Researcher: The target is a DUF2190 family protein from Sinirhodobacter populi, possibly a single domain of it: MKNYLYSGDSLYLPVDFDAKAGDVVVAGKLVGVASADATAGDRVVLVTRGVFWINKTANDVFAIGDAVYWNATTKRATATATGNALIGVATEPAVASASVIQVKVG

The starting antibody Fv, with its heavy chain (HC) and light chain (LC) each numbered sequentially, is: VH: QVQLVQSGAEVKKPGASVKVSCKASGYTFTDYLIHWVRQAPGQGLEWMGWINAYNGETNYTQMFQGRVTMTRDTSISTAYMEVSRLRSDDTAVYYCARPGPGKGSGGSFAVWGKGTTVTVSS VL: QSALTQPPSASGSPGQSVTISCTGTSSDVGNIAAVSWYQQHPGKAPKLMIYEDSKRPSGVPDRFSGSKSGNTASLTVSGLQAEDEADYYCSSLAADDAYVFGGGTKLTVL

A model of the two together, with the target as the first chain:
Amino acid sequence: MKNYLYSGDSLYLPVDFDAKAGDVVVAGKLVGVASADATAGDRVVLVTRGVFWINKTANDVFAIGDAVYWNATTKRATATATGNALIGVATEPAVASASVIQVKVG
Amino acid sequence: QVQLVQSGAEVKKPGASVKVSCKASGYTFTDYLIHWVRQAPGQGLEWMGWINAYNGETNYTQMFQGRVTMTRDTSISTAYMEVSRLRSDDTAVYYCARPGPGKGSGGSFAVWGKGTTVTVSS
Amino acid sequence: QSALTQPPSASGSPGQSVTISCTGTSSDVGNIAAVSWYQQHPGKAPKLMIYEDSKRPSGVPDRFSGSKSGNTASLTVSGLQAEDEADYYCSSLAADDAYVFGGGTKLTVL
Repeated sequence: MKNYLYSGDSLYLPVDFDAKAGDVVVAGKLVGVASADATAGDRVVLVTRGVFWINKTANDVFAIGDAVYWNATTKRATATATGNALIGVATEPAVASASVIQVKVG
Repeated sequence: QVQLVQSGAEVKKPGASVKVSCKASGYTFTDYLIHWVRQAPGQGLEWMGWINAYNGETNYTQMFQGRVTMTRDTSISTAYMEVSRLRSDDTAVYYCARPGPGKGSGGSFAVWGKGTTVTVSS
Repeated sequence: QSALTQPPSASGSPGQSVTISCTGTSSDVGNIAAVSWYQQHPGKAPKLMIYEDSKRPSGVPDRFSGSKSGNTASLTVSGLQAEDEADYYCSSLAADDAYVFGGGTKLTVL
């Protein structure tokens, strides 16, 4: 196959904000987790496939298989779809008091 | 039946502290946050903060930072809210509240205590 | 001033409809989110009437409806009845998992 480039499980892409390792990065329809710190305008390796602990919006509740959205203002996973990008699917339940949620990205 | 039962009314002098209790029943206490909301006479509702009943993490509104302490005792399913260095304008009804249980209801206060009146007078 | 602005009062006659607005600022709170509405009669704790912008808890009559457009949420009470006379508060999720209430609206049934 002459048009194969690489697996796409990681992408080397620019970020438009100062990112820290472990930050969720949303670029249009692409969702990834920053593998390292990067300054706005620089490229960073984004891990686009995996299960991650992501900080959860307080009081939000998730069941396994629920869609998980990203609130870019609060930098937290949320159950609220409106105004927030889809980032993956919950792989473990999270009660209202849970601080983090396990999210399958990709 | 989900309930939040608050301690009785308090009368305090300026400079004192008050500690209000909120005993939860009918649900798993450690699955939720407990919010505290106050209402001065003739005034609106004012959100004070929350405590995470599982791990004890708190989040206070800036106005109360340094004067409020929220705690909980998971063995008796009870949350506490203490205000120190009381002033006359701390006179209010203090409510505890719990969010709803379902997906999408976490931004709401579905269950309320009946309120605890705290009067601060000299 | 509150980060959520409500009119201080509203009124309507029995059987009519009244709409109460709740408007957020875009700078301090961000966009309003997960808007809830509470009814409070004198001497009583608030009662949740609407959550997640437009959903009604079990036991709340369908003449109470909520909506949101842009940074303004609305509570509409149709078929006004005498017992609807109360104070109404909106609330929104704010930054850092905080919450804010509107200043409240006194609804009078004429």

Modeller: All structures and binding outcomes here are computed predictions, not laboratory measurements.

Researcher: HC Leu33, in CDR-H1, rests against the target's Ser97. What does Leu33 to Pro do?

Modeller: The modelled interface deteriorates, and the antibody cannot be placed reliably on the target. Proline lacks a backbone NH and restricts the chain's shape, so it may distort CDR-H1 as well as remove the leucine's contact.

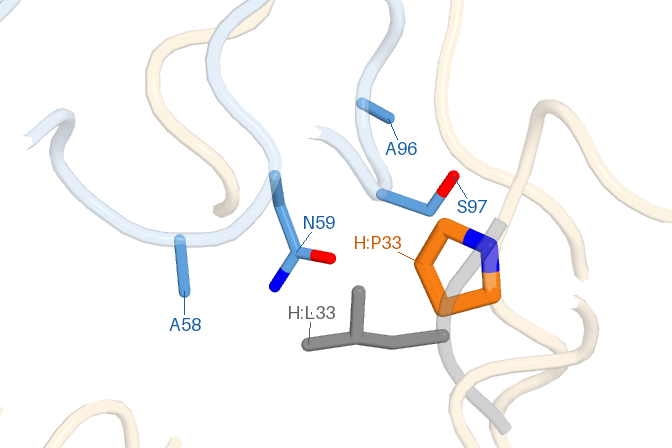
HC Leu33 to Pro near target Ala58, Asn59, Ala96 and Ser97, with the old side chain gray, the new one orange and target residues blue. Dashes in these pictures mark polar contacts in a single prediction; the text goes by what most predictions agree on, which may be fewer bonds.

Researcher: LC Leu93, in CDR-L3, only grazes target Thr57. How about Leu93 to Met?

Modeller: Computed binding is essentially unchanged, so the starting design remains the baseline. Methionine grazes Thr57 too, and exchanging similarly sized hydrophobic side chains probably matters little at so light a contact.

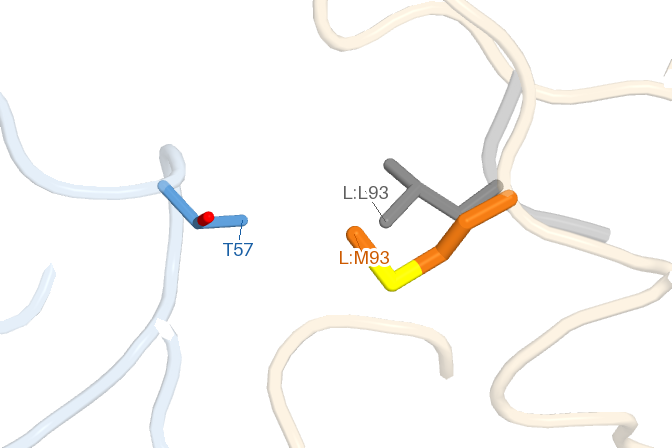
LC Leu93 to Met beside target Thr57.

Researcher: In the same loop, LC Tyr99 hydrogen-bonds to target Asn59. What happens with Tyr99 to Val?

Modeller: This design is a poorer predicted binder, with no dependable binding arrangement. Valine is much shorter and has no hydroxyl, so it presumably can neither reach Asn59 nor fill the space the ring leaves.

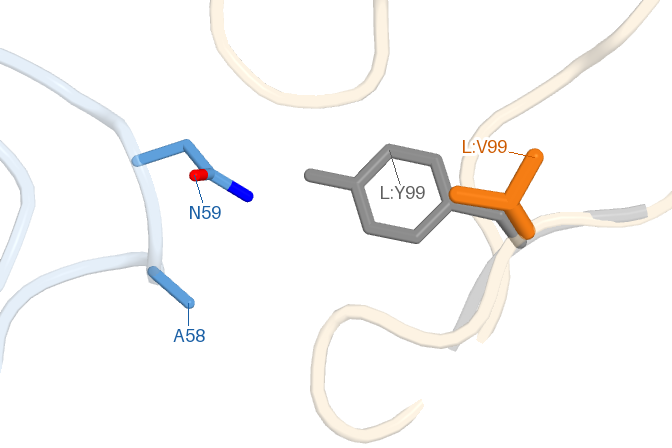
LC Tyr99 to Val, laid onto the baseline pose, with target Ala58 and Asn59.

Researcher: The next design combines HC Gly102 to Gln with LC Asp97 to Gln. Gly102, in CDR-H3, brushes target Val61. Asp97, in CDR-L3, lies against target Ala58 and Arg76, with a hydrogen bond to the Ala58 backbone and a salt bridge to Arg76.

Modeller: Together they are expected to enhance affinity, and this becomes the baseline. HC Gln102 still only brushes Val61. LC Gln97 gives up the salt bridge but keeps the backbone hydrogen bond and both packing contacts, so the charge pair appears dispensable. The contacts do not explain the gain, and neither mutation can be credited alone.

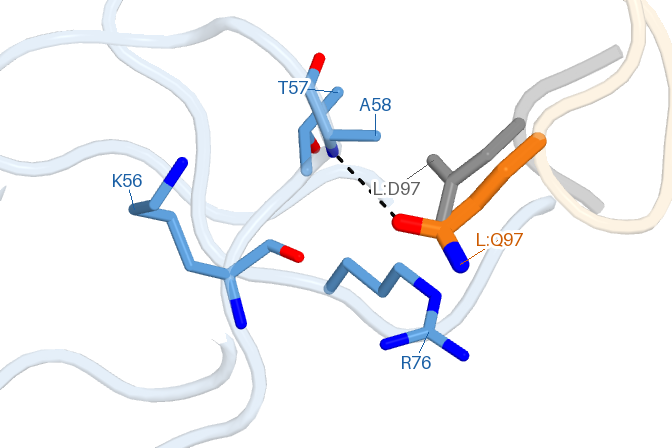
LC Asp97 to Gln among target Lys56, Thr57, Ala58 and Arg76.

Researcher: HC Lys103, in CDR-H3, now lies against Asp66 on a target strand. What about Lys103 to His?

Modeller: The modelled interface improves, and His103 is carried forward. It still touches Asp66, adds contact with target Phe62 and Ala79, and hydrogen-bonds to the backbone of Ala67. A compact ring with polar nitrogens seems to suit this partly hydrophobic, partly polar patch better than a flexible charged chain.

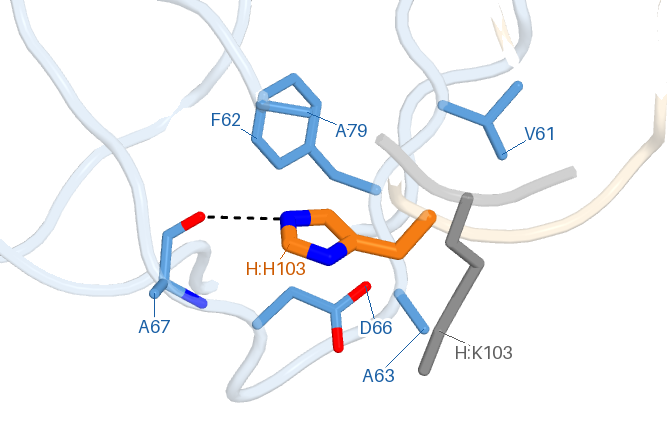
HC Lys103 to His with target Val61, Phe62, Ala63, Asp66, Ala67 and Ala79.

Researcher: Further along that loop, HC Gly106 lightly touches target Asn59 and Asp60. How does Gly106 to Gln fare?

Modeller: Computed binding drops sharply, and the prediction finds no trustworthy placement for the antibody. There may be no room for a side chain so near the target, or the loop may need a backbone shape that glycine adopts most easily.

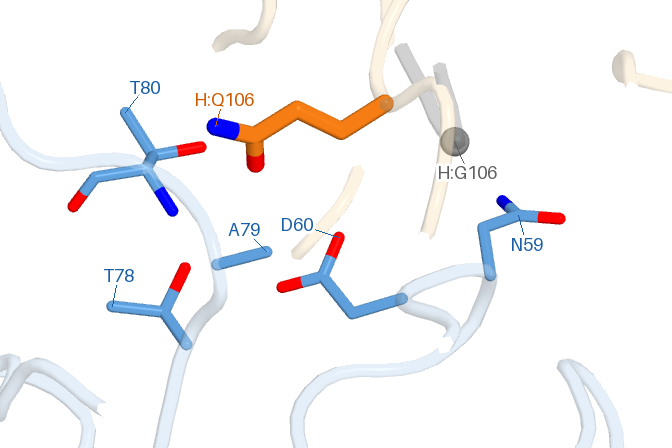
HC Gly106 to Gln, laid onto the baseline pose, with target Asn59, Asp60, Thr78, Ala79 and Thr80.

Researcher: HC Asn55, in CDR-H2, just reaches target Ser99. What comes of Asn55 to Ser?

Modeller: Predicted affinity stays about level, and the baseline keeps Asn55. The shorter serine makes no consistent contact with the target, which suggests the original touch contributes little.

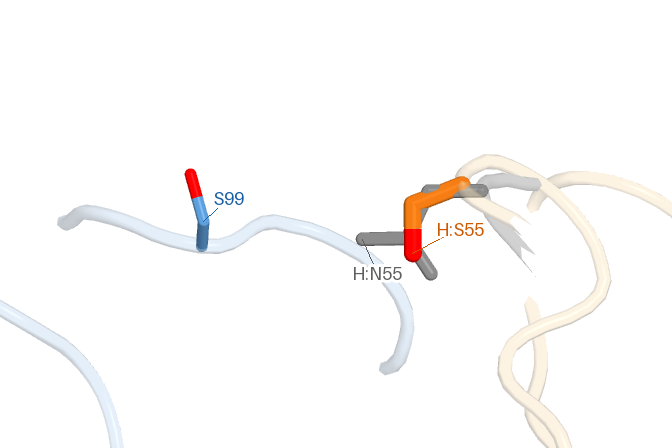
HC Asn55 to Ser near target Ser99.

Researcher: LC Gln97 hydrogen-bonds to the target's Ala58 backbone and leans on Arg76. What does Gln97 to Met give?

Modeller: It is predicted to weaken binding. Methionine sits against target Thr57 and Ala58, and HC Tyr32 gains contact with target Ala96, but the hydrogen bond and the Arg76 contact are gone. Aspartate and glutamine both make that bond, so a polar tip probably matters more here than added hydrophobic surface.

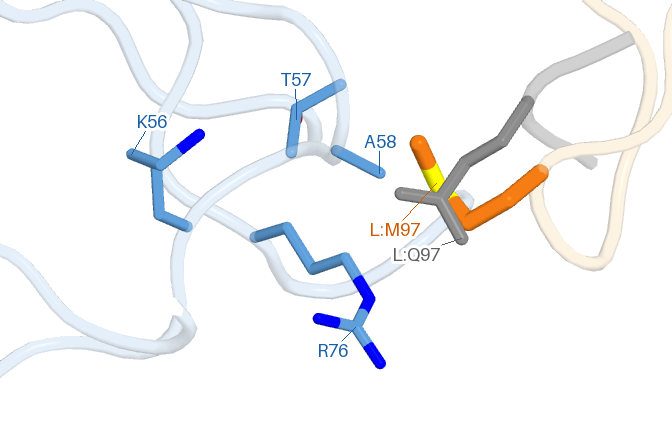
LC Gln97 to Met with target Lys56, Thr57, Ala58 and Arg76.

Researcher: LC Ala34, in CDR-L1, makes a glancing contact with target Thr80. What is the effect of Ala34 to Trp?

Modeller: The design is a far poorer predicted binder. Tryptophan presses against Thr80 and hydrogen-bonds to it, and LC Gln97 gains contact with target Ala58. However, HC Leu33 loses its contact with target Asn59, while HC His103 loses Asp66 and its bond to Ala67. The bulky ring may shift the antibody at the expense of more valuable contacts.

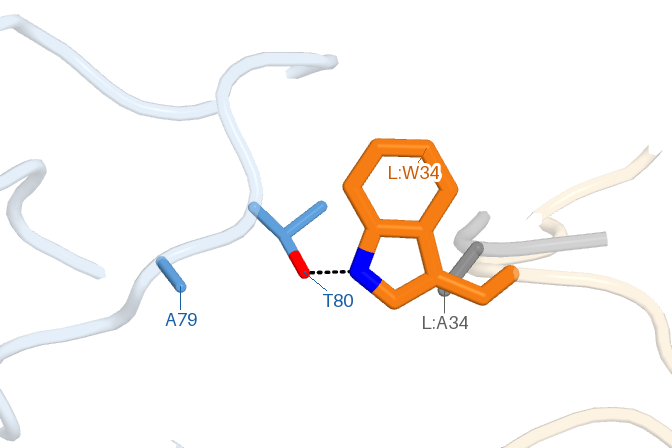
LC Ala34 to Trp beside target Ala79 and Thr80.

Researcher: HC Gly100, in CDR-H3, skims target Val61. And with Gly100 to Tyr?

Modeller: Computed binding holds roughly steady, so glycine stays. The tyrosine has no lasting contact with the target, but its neighbours rearrange. HC His103 trades the Ala67 bond and Ala79 contact for a hydrogen bond to Asp66 and contact with Val61 and Ala63, while HC Pro99 comes away from target Asn59. These gains and losses may roughly cancel.

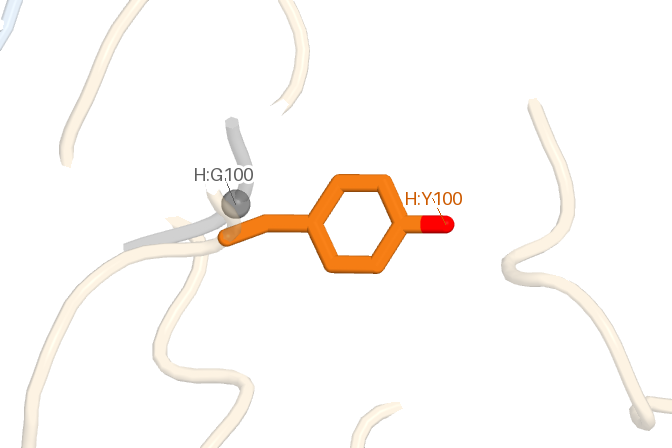
HC Gly100 to Tyr, with no target residue close enough to be drawn.

Researcher: Back at LC Ala34, with its slight touch on target Thr80, what does Ala34 to Asp do?

Modeller: It is expected to reduce affinity. Like tryptophan, aspartate lies against Thr80 and hydrogen-bonds to it, so that bond is evidently not enough to help. The contacts leave the loss unexplained, though the site may prefer a small side chain, and partly burying a charge could be costly.

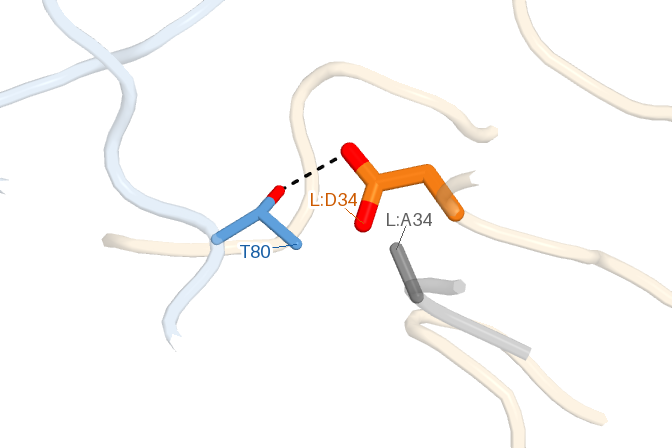
LC Ala34 to Asp beside target Thr80.

Researcher: HC Gly104, in CDR-H3, has a faint contact with target Ala79. What follows from Gly104 to Tyr?

Modeller: The modelled interface deteriorates severely. Tyrosine settles against Ala79, and its backbone bonds to that of target Val61. HC Gly106, LC Asp53 and LC Gln97 also gain contacts, with target Asp60, Thr82 and Ala58 respectively. But HC His103 loses Phe62, Asp66 and its Ala67 bond. The loop probably reshapes around the tyrosine, pulling the histidine out of place.

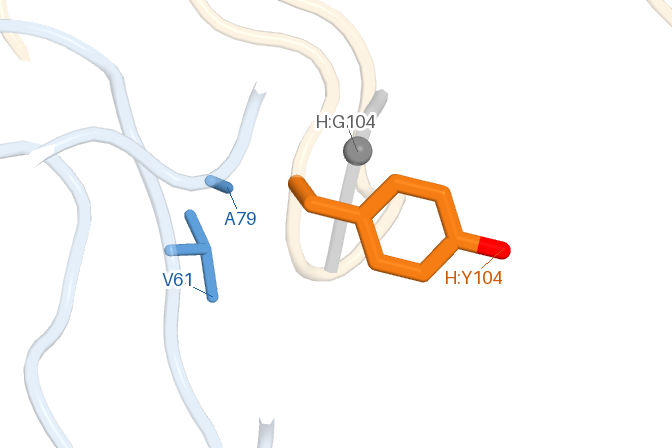
HC Gly104 to Tyr with target Val61 and Ala79.

Researcher: HC Asp31, in CDR-H1, rests on target Val95, and its backbone hydrogen-bonds to Ala96 and Ser97. How does Asp31 to Tyr compare?

Modeller: Computed binding goes down. Tyrosine keeps all those interactions, so the contacts do not show why. Backbone bonds can survive a change of side chain, and the large ring adds no new partner.

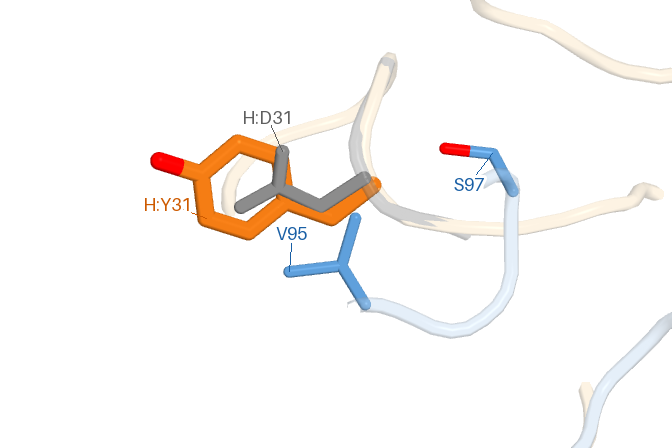
HC Asp31 to Tyr near target Val95 and Ser97.

Researcher: Another design pairs HC Asp31 to Glu with HC Tyr32 to Arg. Asp31 has the contacts just described, and Tyr32 lightly touches target Ala96 and Ser97.

Modeller: The pair is predicted to weaken binding. Glu31 preserves the aspartate's contacts, while Arg32 only grazes target Val61, Ala96 and Ser97. In CDR-H3, His103, Gly104 and Ser105 gain hydrogen bonds to target Asp66, Val61 and Thr80 respectively, but His103 lets go of Ala67 and Ala79. That shift may contribute, although the two mutations' effects cannot be separated.

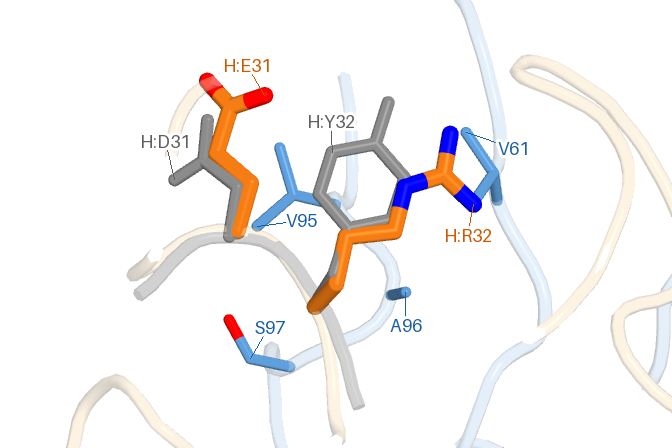
HC Asp31 to Glu and Tyr32 to Arg with target Val61, Val95, Ala96 and Ser97.

Researcher: HC Asn52, in CDR-H2, sits against target Ser97 and hydrogen-bonds to its backbone. What about Asn52 to Phe?

Modeller: That is expected to reduce affinity greatly, and no convincing complex emerges. Phenylalanine's side chain cannot make the hydrogen bond, and it is probably too large to fit beside this target loop.

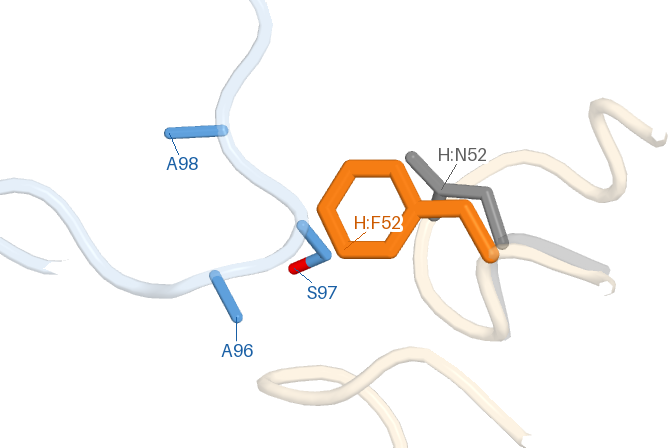
HC Asn52 to Phe, laid onto the baseline pose, with target Ala96, Ser97 and Ala98.

Researcher: HC Pro99, at the base of CDR-H3, lies against target Asn59. What does Pro99 to Thr do?

Modeller: This is a better predicted binder and becomes the baseline. Threonine keeps the contact and adds a hydrogen bond to Asn59, while HC Tyr32 now rests on target Ala96. A small side chain with a hydroxyl likely suits the asparagine's amide, offering a polar partner with little extra bulk.

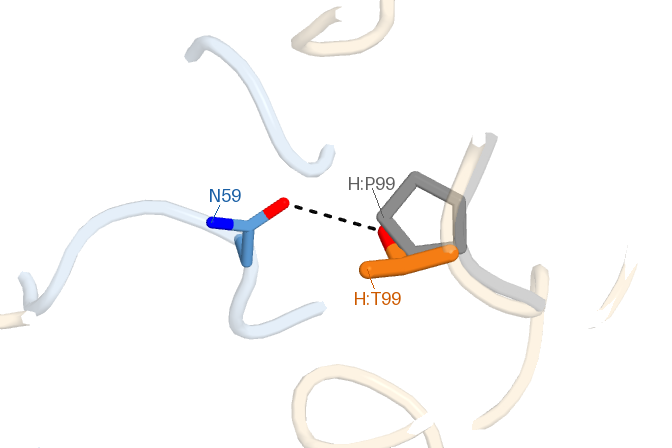
HC Pro99 to Thr beside target Asn59.

Researcher: Next door, HC Gly100 still skims target Val61. What happens with Gly100 to Asp?

Modeller: Computed binding falls, so the mutation is not kept. Aspartate finds no steady partner on the target. HC Pro101 gains contact with target Val61, and HC Gly104 and Ser105 bond to Val61 and Thr80, but HC His103 loses Ala67 and Ala79. Tyrosine here was tolerated despite those same losses, so neither they nor size alone explain the result. The negative charge may be responsible, or the lack of replacement contacts for His103.

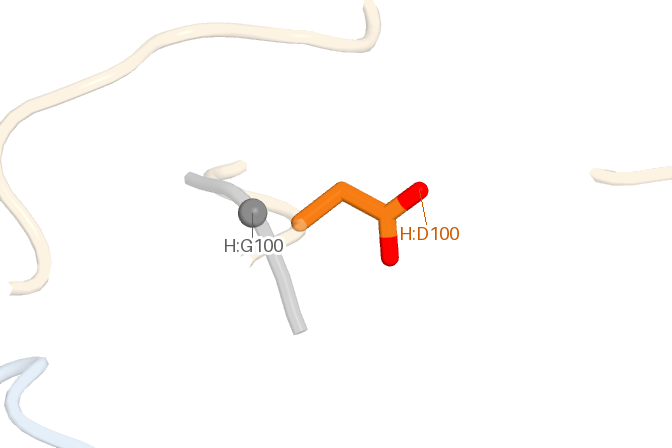
HC Gly100 to Asp, with no target residue near enough to be drawn.

Researcher: Which design is best overall?

Modeller: The one combining HC Pro99 to Thr, Gly102 to Gln and Lys103 to His with LC Asp97 to Gln. It is a far better predicted binder than the starting antibody, and its interface is modelled with confidence.

Its sequence is: VH: QVQLVQSGAEVKKPGASVKVSCKASGYTFTDYLIHWVRQAPGQGLEWMGWINAYNGETNYTQMFQGRVTMTRDTSISTAYMEVSRLRSDDTAVYYCARTGPQHGSGGSFAVWGKGTTVTVSS VL: QSALTQPPSASGSPGQSVTISCTGTSSDVGNIAAVSWYQQHPGKAPKLMIYEDSKRPSGVPDRFSGSKSGNTASLTVSGLQAEDEADYYCSSLAADQAYVFGGGTKLTVL

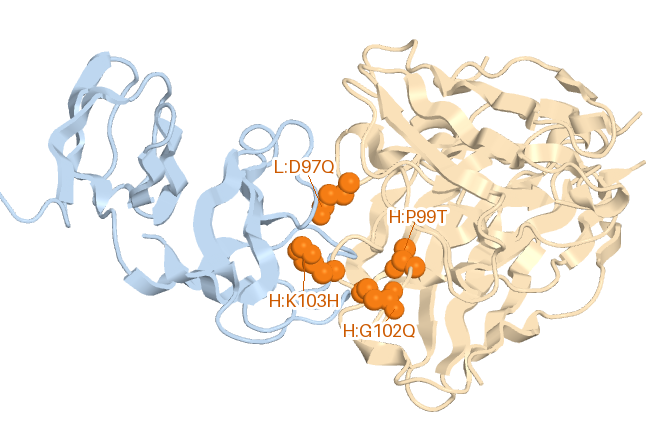
The whole final complex, with the target pale blue, the antibody pale orange and side chains that differ from the start as orange spheres.

Researcher: So what does this target want from a binder?

Modeller: The predictions favor surrounding target Asn59 with hydrogen-bond partners, here HC His35, HC Thr99 and LC Tyr99. Beside it, target Ala58 is met by the HC Trp50 ring and by a polar side chain at LC 97, which bonds to its backbone and touches Arg76 without needing a charge.

The target loop from Val95 to Ser97 is held by the backbone of HC Thr30 and Asp31, by packing from HC Tyr32 and Leu33, and by the small amide of HC Asn52. The patch formed by target Phe62, Asp66, Ala67 and Ala79 favors histidine over lysine at HC 103. LC Leu93 and Lys68 add contacts with target Thr80 and Thr82.

The predictions also favor keeping glycine at HC 104 and 106, alanine at LC 34 and aspartate at HC 31. They argue against proline at HC 33, aspartate at HC 100, and nonpolar replacements for the hydrogen-bonding side chains at HC 52, LC 97 and LC 99. Extra contacts do not reliably raise computed binding, especially when they come at the cost of those made by HC His103.